A tyrosine in a loop, close to a strand of alternating polar and hydrophobic residues and a short helix, marks the site examined here on an AsnC family protein from Boseongicola. The binder is a 94-residue minibinder. All structures, and all verdicts on whether a mutation helps, harms or leaves binding alone, come from computation rather than measurement.

Target sequence: MKCVFVQIRCRPGKTYDVAREIYLREIVSELYSTSGDYDLMAKIYVPDEEDIGVYINDGLLDIPNIDRSLTTLTFKAIHSEGA

Starting binder sequence: SSVEELAELVLEKIKEQIKGEEKQKATIEFGDVKVNITVRRTEDGIFRISISFRNKETGGYADMNESEDEDEPDYERIFEDIEEAIERLEKASQ

The two are predicted to dock like this:
Amino acid sequence: MKCVFVQIRCRPGKTYDVAREIYLREIVSELYSTSGDYDLMAKIYVPDEEDIGVYINDGLLDIPNIDRSLTTLTFKAIHSEGA
Amino acid sequence: SSVEELAELVLEKIKEQIKGEEKQKATIEFGDVKVNITVRRTEDGIFRISISFRNKETGGYADMNESEDEDEPDYERIFEDIEEAIERLEKASQ
Repeated sequence: MKCVFVQIRCRPGKTYDVAREIYLREIVSELYSTSGDYDLMAKIYVPDEEDIGVYINDGLLDIPNIDRSLTTLTFKAIHSEGA
Repeated sequence: SSVEELAELVLEKIKEQIKGEEKQKATIEFGDVKVNITVRRTEDGIFRISISFRNKETGGYADMNESEDEDEPDYERIFEDIEEAIERLEKASQ
């Protein structure tokens, strides 16, 4: 499993509608509302055999009222003892 | 520059996909970079443009996902955003 974070900007007044749809897709591990230019942050585990862009696009980004999104890929957890 | 060359190829593919009336997917391979492009109509008069960039050698990744009005696509802004995404990909490539 690959861990990715997706920041999502929703149309004004639609953030909770989008969040509900995201939960219904059952692909998100954690979902947070955020401040700044984006409204939501989703933590998603992508199967190793899947293309990340295709997985997120097909699983999430056809939800109505999403204005923009940006995916951050992670590679390896960095732990405090590994400094 | 190679950033501009790739951005032009991506933009031209997007223009082709916008002329279609259904969801279209395309792939561009440019050196070590694989680009996946999806354009879909999601609401009356709105296109959703999803682009992902992957460097197969470094594992670098970047994407952009934006909505455009089908009557007035801002191709100049889209091009600038594509260039920015490619630059993010190159910064992530270490």

Each mutant is compared with the current lead, initially the starting design, which cannot be placed on the target with confidence. Mutations are always in the binder.

Arg48Glu reverses a charge on the binder's third strand, where the arginine has no assignable contacts. The mutant ranks worse. Its placement is also uncertain, so contacts offer no explanation.

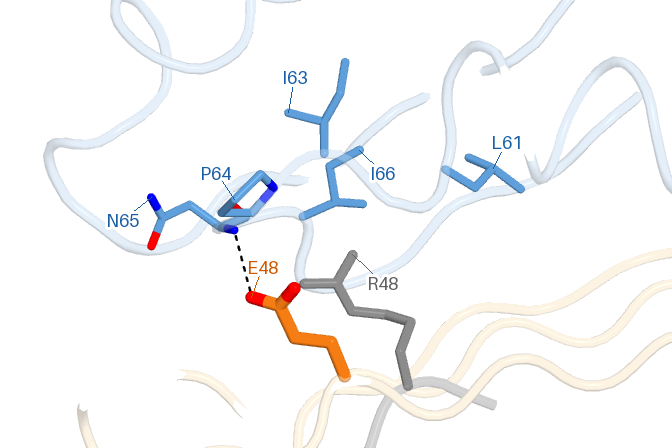
Arg48Glu near target Leu61, Pro64 and Asn65, with the old side chain gray, the new one orange and target residues blue. These views use one predicted model apiece and draw its polar contacts as dashes; the discussion ignores those that don't recur across predictions.

Glu66Trp puts a large aromatic ring on the fourth strand in place of an acid with no known partner. Predicted binding is about the same, and the binding mode remains unresolved.

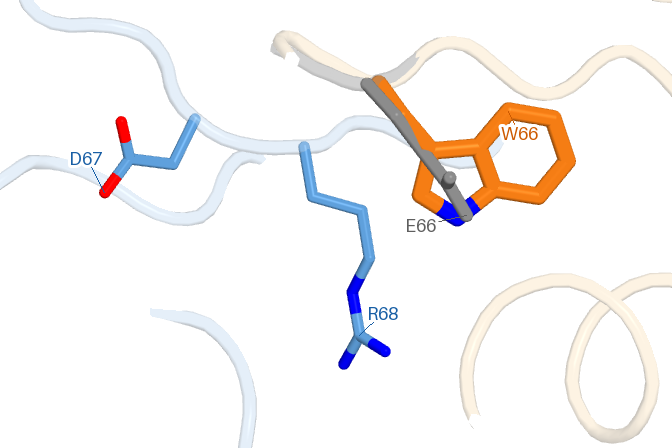
Glu66Trp with target Asp67 and Arg68.

Tyr61Leu, also on the fourth strand, replaces a ring whose contacts are undefined with a smaller aliphatic group. This mutant is predicted to bind more weakly. Without a reliable complex, loss of aromatic surface is only a possible cause.

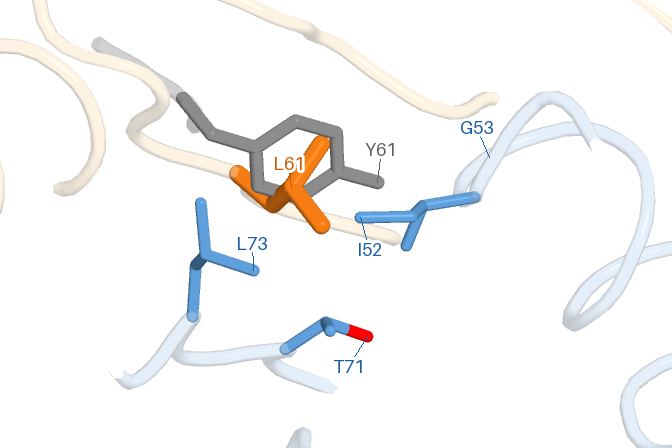
Tyr61Leu with target Ile52, Gly53, Thr71 and Leu73.

Glu43Asp shortens an acidic loop residue that has no established contact. The ranking hardly moves after this conservative swap, and no clear docking emerges.

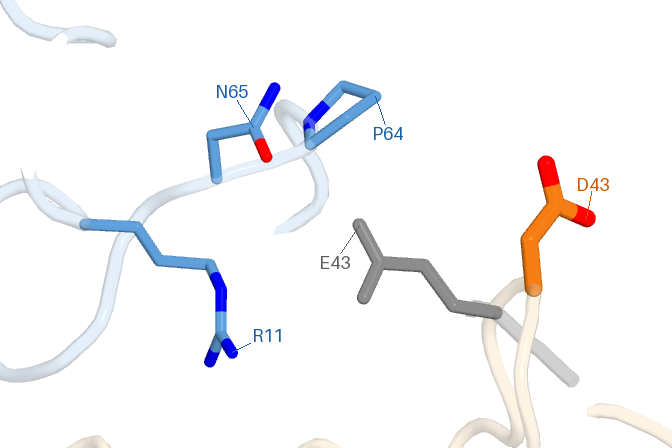
Glu43Asp with target Arg11, Pro64 and Asn65.

Asn65His exchanges a fourth-strand amide, its partners undetermined, for an imidazole. Predicted binding is weaker, for reasons the still uncertain complex cannot reveal.

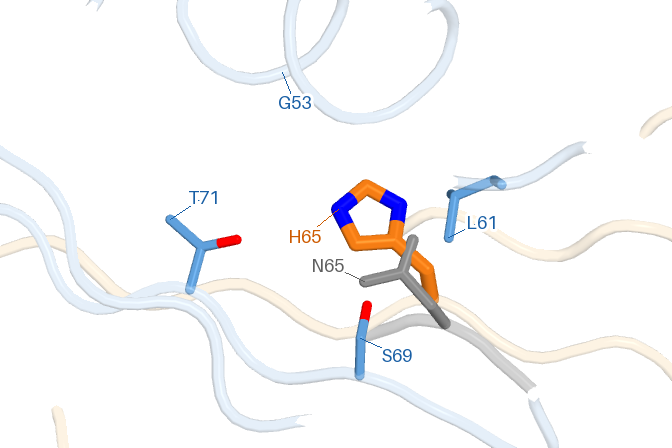
Asn65His with target Gly53, Leu61, Ser69 and Thr71.

Tyr61Glu puts an acid in place of the unassigned fourth-strand tyrosine. The mutation is expected to reduce affinity. No contacts can be read, but together with the leucine result it suggests that the ring is useful.

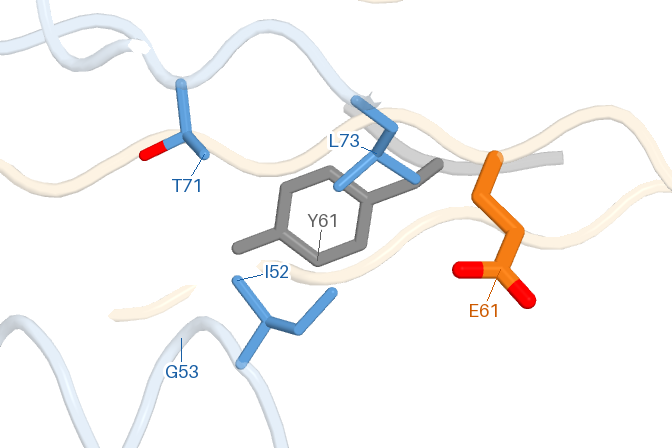
Tyr61Glu with target Ile52, Gly53, Thr71 and Leu73.

Arg54Lys retains the positive charge at a third-strand position with no defined partner. The mutant ranks level with the current lead and likewise lacks a dependable orientation.

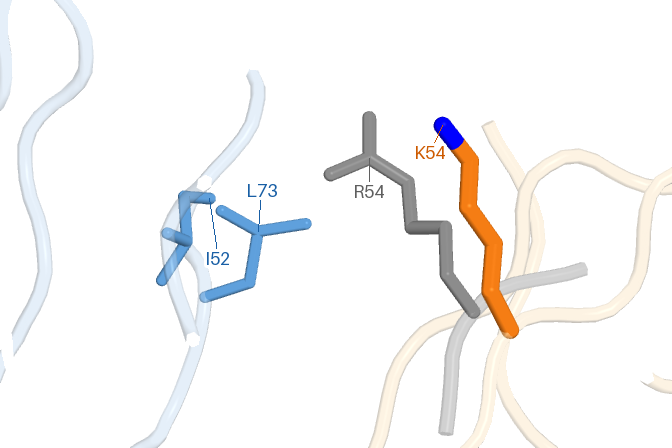
Arg54Lys with target Ile52 and Leu73.

Asp63Ser trades a fourth-strand acid, whose contacts are unknown, for a small neutral hydroxyl. It is predicted to bind worse. The complex stays unresolved, and simply removing this charge appears not to help.

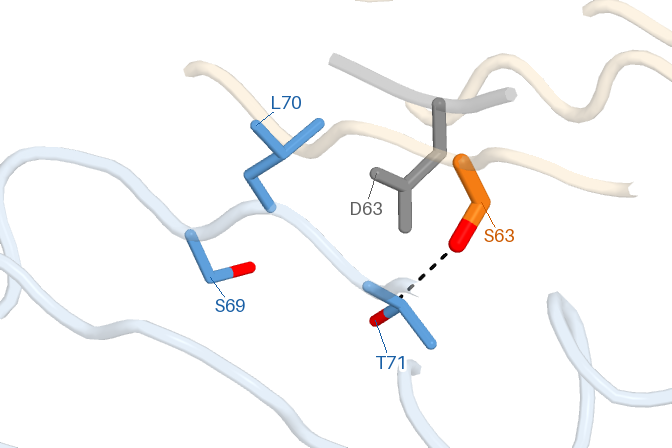
Asp63Ser with target Ser69, Leu70 and Thr71.

Glu66Gln neutralizes the fourth-strand glutamate, again without known contacts, while keeping its shape. As with tryptophan, predicted binding is essentially unchanged and the placement uncertain.

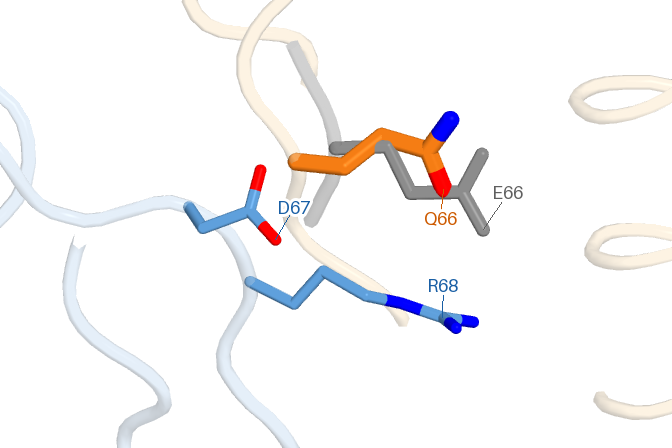
Glu66Gln with target Asp67 and Arg68.

Arg40Ser removes a long basic side chain with no identifiable partner from the second strand. The effect on predicted affinity is negligible, and the binder still has no settled position.

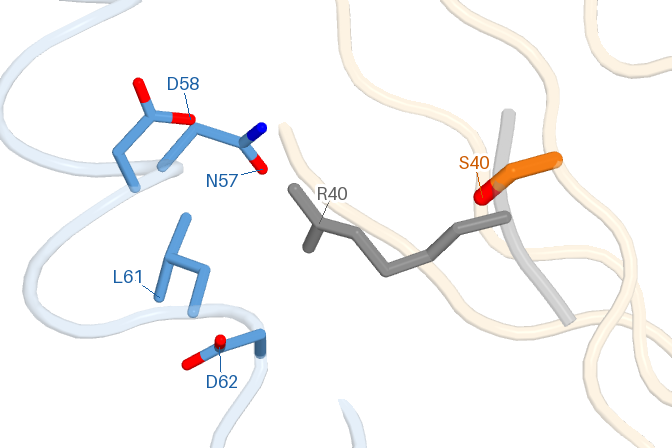
Arg40Ser with target Asn57, Asp58, Leu61 and Asp62.

Asp63Met replaces the unassigned fourth-strand aspartate with a long, flexible, nonpolar residue. The mutant is predicted to bind far more tightly and becomes the current lead. The complex is now well defined: Met63 rests against Gly53, Ile56 and Asn57 of the target helix and Thr71 of the target strand, and its backbone hydrogen-bonds to that of Thr71. Since serine ranked worse here, the gain probably comes from filling the space between helix and strand with a hydrophobic chain.

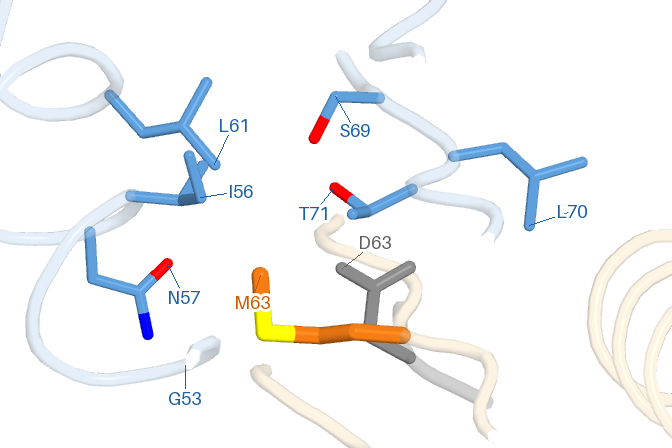
Asp63Met with target Gly53, Ile56, Asn57 and Thr71 among its neighbors.

Glu66Met alters a residue that, in this complex, only grazes target Asp67 and Arg68. Predicted binding is much stronger, and the mutation is carried forward alongside Met63. Met66 makes the same marginal contacts, so its own packing does not explain the gain. Elsewhere, binder Met64 and Asp81 now lie against target Leu70 and Arg68, respectively, and binder Glu84 hydrogen-bonds to target Tyr38, while binder Asn65 loses a hydrogen bond to target Ser69. The binder may be settling differently. Tryptophan and glutamine were tested before Met63 was present, so they do not show that methionine is uniquely suitable.

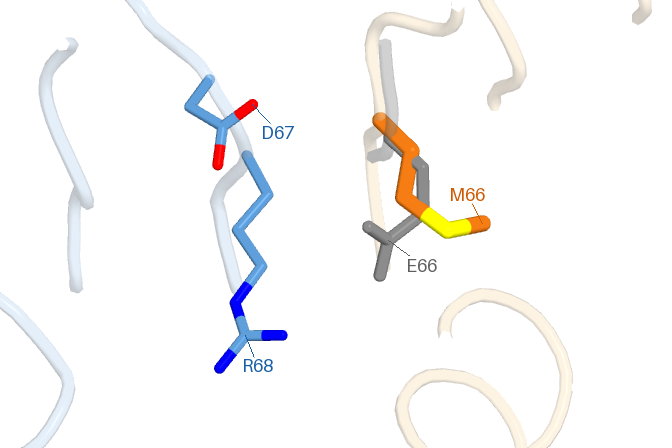
Glu66Met with target Asp67 and Arg68.

Ser50Thr adds a methyl group to a third-strand serine that hydrogen-bonds to target Asn57. The mutant ranks worse. Thr50 only brushes Asn57, and binder Glu84 loses both its hydrogen bond and its packing with target Tyr38. The branched side chain may misalign the hydroxyl and shift the binder.

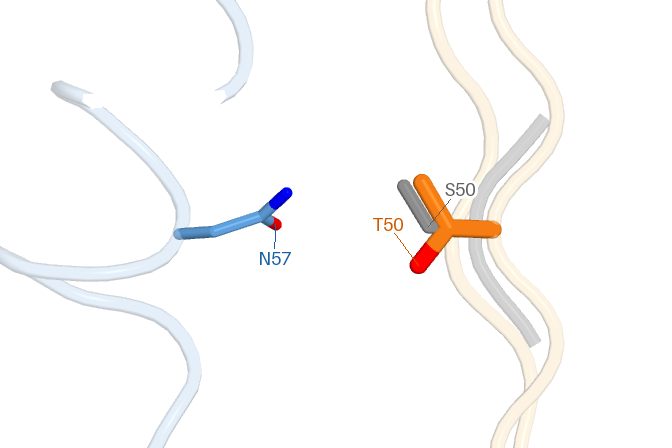
Ser50Thr with target Asn57.

Ala85Arg introduces a long, charged side chain on the binder's second helix, where alanine lightly touches target Leu70. The predicted loss of affinity is large, and the binder can no longer be placed reliably. There is probably too little room for arginine beside this hydrophobic residue.

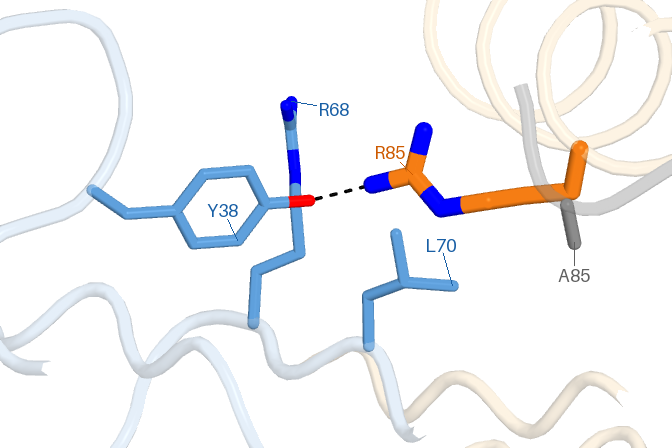
Ala85Arg with target Tyr38, Arg68 and Leu70.

Arg88Val, one turn along that helix, removes an arginine that hydrogen-bonds to target Gln7 and leans on target Leu70. The mutation is expected to enhance affinity and joins the two methionines in the current lead. Val88 gives up both contacts and sits against target Thr72. A compact nonpolar group may suit this strand surface better than a flexible charge that is costly to bury.

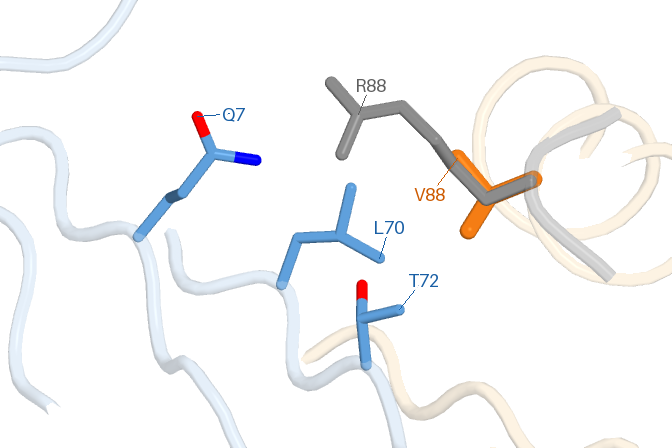
Arg88Val with target Gln7, Leu70 and Thr72.

Ala92Leu enlarges a residue near the end of the same helix that just reaches target Phe75. Predicted binding stays about the same, and alanine is retained. Leu92 skims target Thr72, Leu73 and Phe75, apparently too loosely to add useful packing.

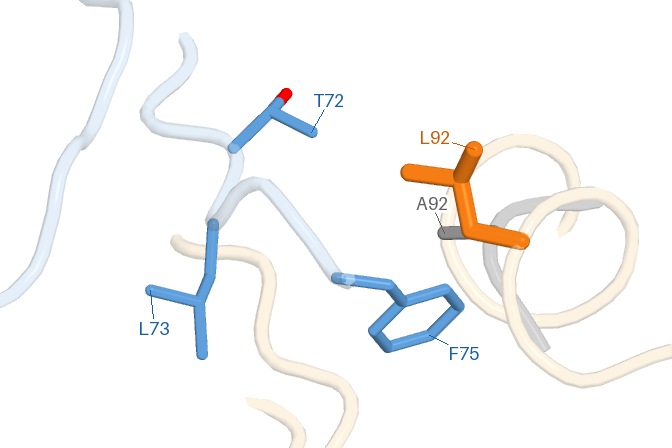
Ala92Leu with target Thr72, Leu73 and Phe75.

Glu83Lys reverses a second-helix charge that has no persistent contact with the target. The mutant ranks about the same and is not adopted. Lys83 also stays clear of the target, which probably explains the tolerance. Elsewhere, binder Arg48 gains a hydrogen bond to the backbone of target Leu61, and binder Asn65 loses one to target Asn57.

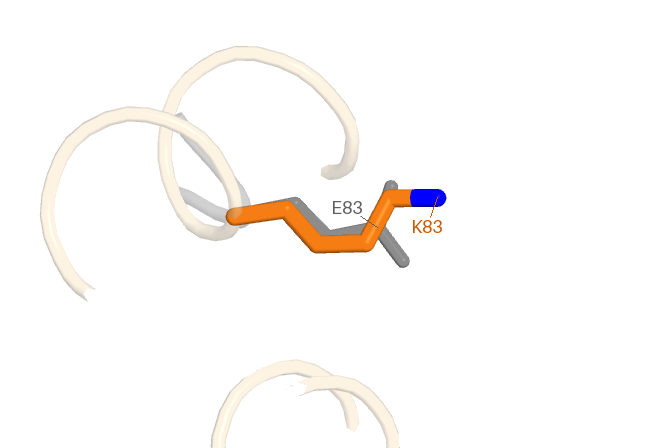
Glu83Lys, with no target residue close enough to be drawn.

Asn65Gln lengthens a fourth-strand residue that hydrogen-bonds to target Asn57 and pairs through its backbone with target Ser69. This mutant is predicted to bind more weakly. Gln65 keeps the backbone pairing but exchanges the Asn57 bond for packing against target Leu61, whose backbone also gains a bond from binder Arg48. With histidine also ranking worse, the position seems to favor the short amide. The Asn57 bond alone may not be the reason, since Glu83Lys loses it with no evident penalty.

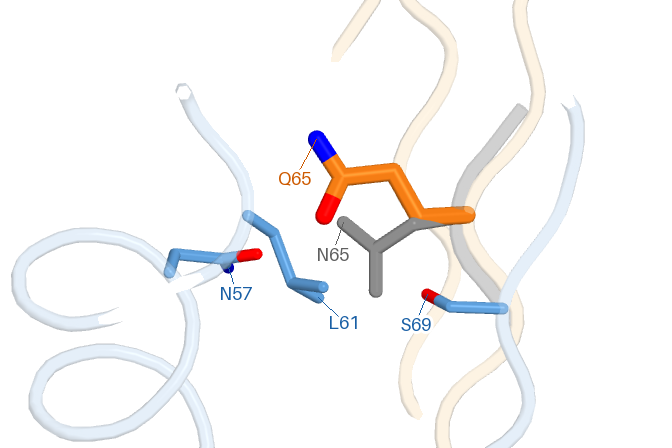
Asn65Gln with target Asn57, Leu61 and Ser69.

Tyr61Arg replaces a fourth-strand ring that lies against target Ile52 and Leu73 and hydrogen-bonds to the backbone of target Gly53. Predicted binding is far weaker. Arg61 keeps only the Leu73 contact, binder Met63 pulls away from target Ile56 and Asn57, and binder Asn65 loses its bond to Asn57. A new salt bridge between binder Asp81 and target Arg9 does not compensate. Leucine, glutamate and arginine all rank below tyrosine, suggesting that its ring and hydroxyl together hold the binder against the target helix.

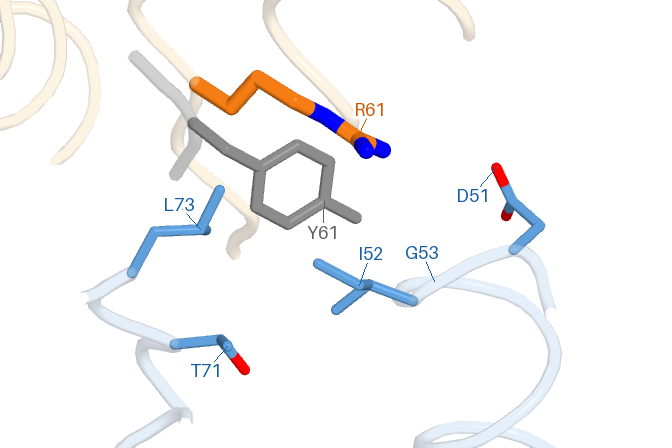
Tyr61Arg with target Ile52, Gly53 and Leu73 among its neighbors.

The best design overall carries Asp63Met, Glu66Met and Arg88Val. It ranks far better than the start and has a confidently predicted interface.

Final binder sequence: SSVEELAELVLEKIKEQIKGEEKQKATIEFGDVKVNITVRRTEDGIFRISISFRNKETGGYAMMNMSEDEDEPDYERIFEDIEEAIEVLEKASQ

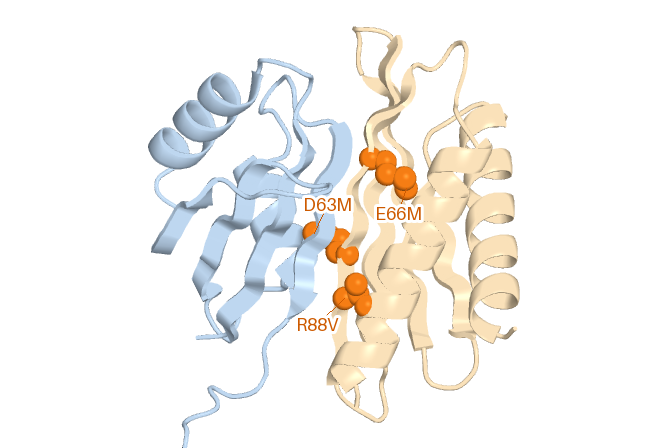
The final complex, with the target pale blue, the binder pale orange and the side chains that differ from the start as orange spheres.

For this target, the predictions favor a binder strand that pairs with the exposed target strand, with backbone hydrogen bonds from binder residues 63, 65 and 67 to target Thr71, Ser69 and Asp67. Position 63 calls for a long hydrophobic side chain reaching target Gly53 and Ile56, and position 61 for a tyrosine against target Ile52 and Leu73. Short polar residues, Ser50 and Asn65, suit target Asn57. Methionine is favored over glutamate at 66, though its effect appears indirect.

On the binder's second helix, the predictions favor a small residue at 85 beside target Leu70 and a compact nonpolar one at 88 against target Thr72. Binder Met64 and Glu84 also cover Leu70, and Glu84 hydrogen-bonds to target Tyr38. Salt bridges join binder Arg54, Arg77 and Asp81 to target Asp51, Asp67 and Arg68, respectively, although Arg77 also lies near the like charges of target Arg9 and Arg68; the value of these pairs is not isolated. Substitutions to avoid are arginine at 85 or 88, a short polar or acidic residue at 63, replacement of Tyr61, larger side chains at 50 or 65 and, on less certain evidence, glutamate at 48.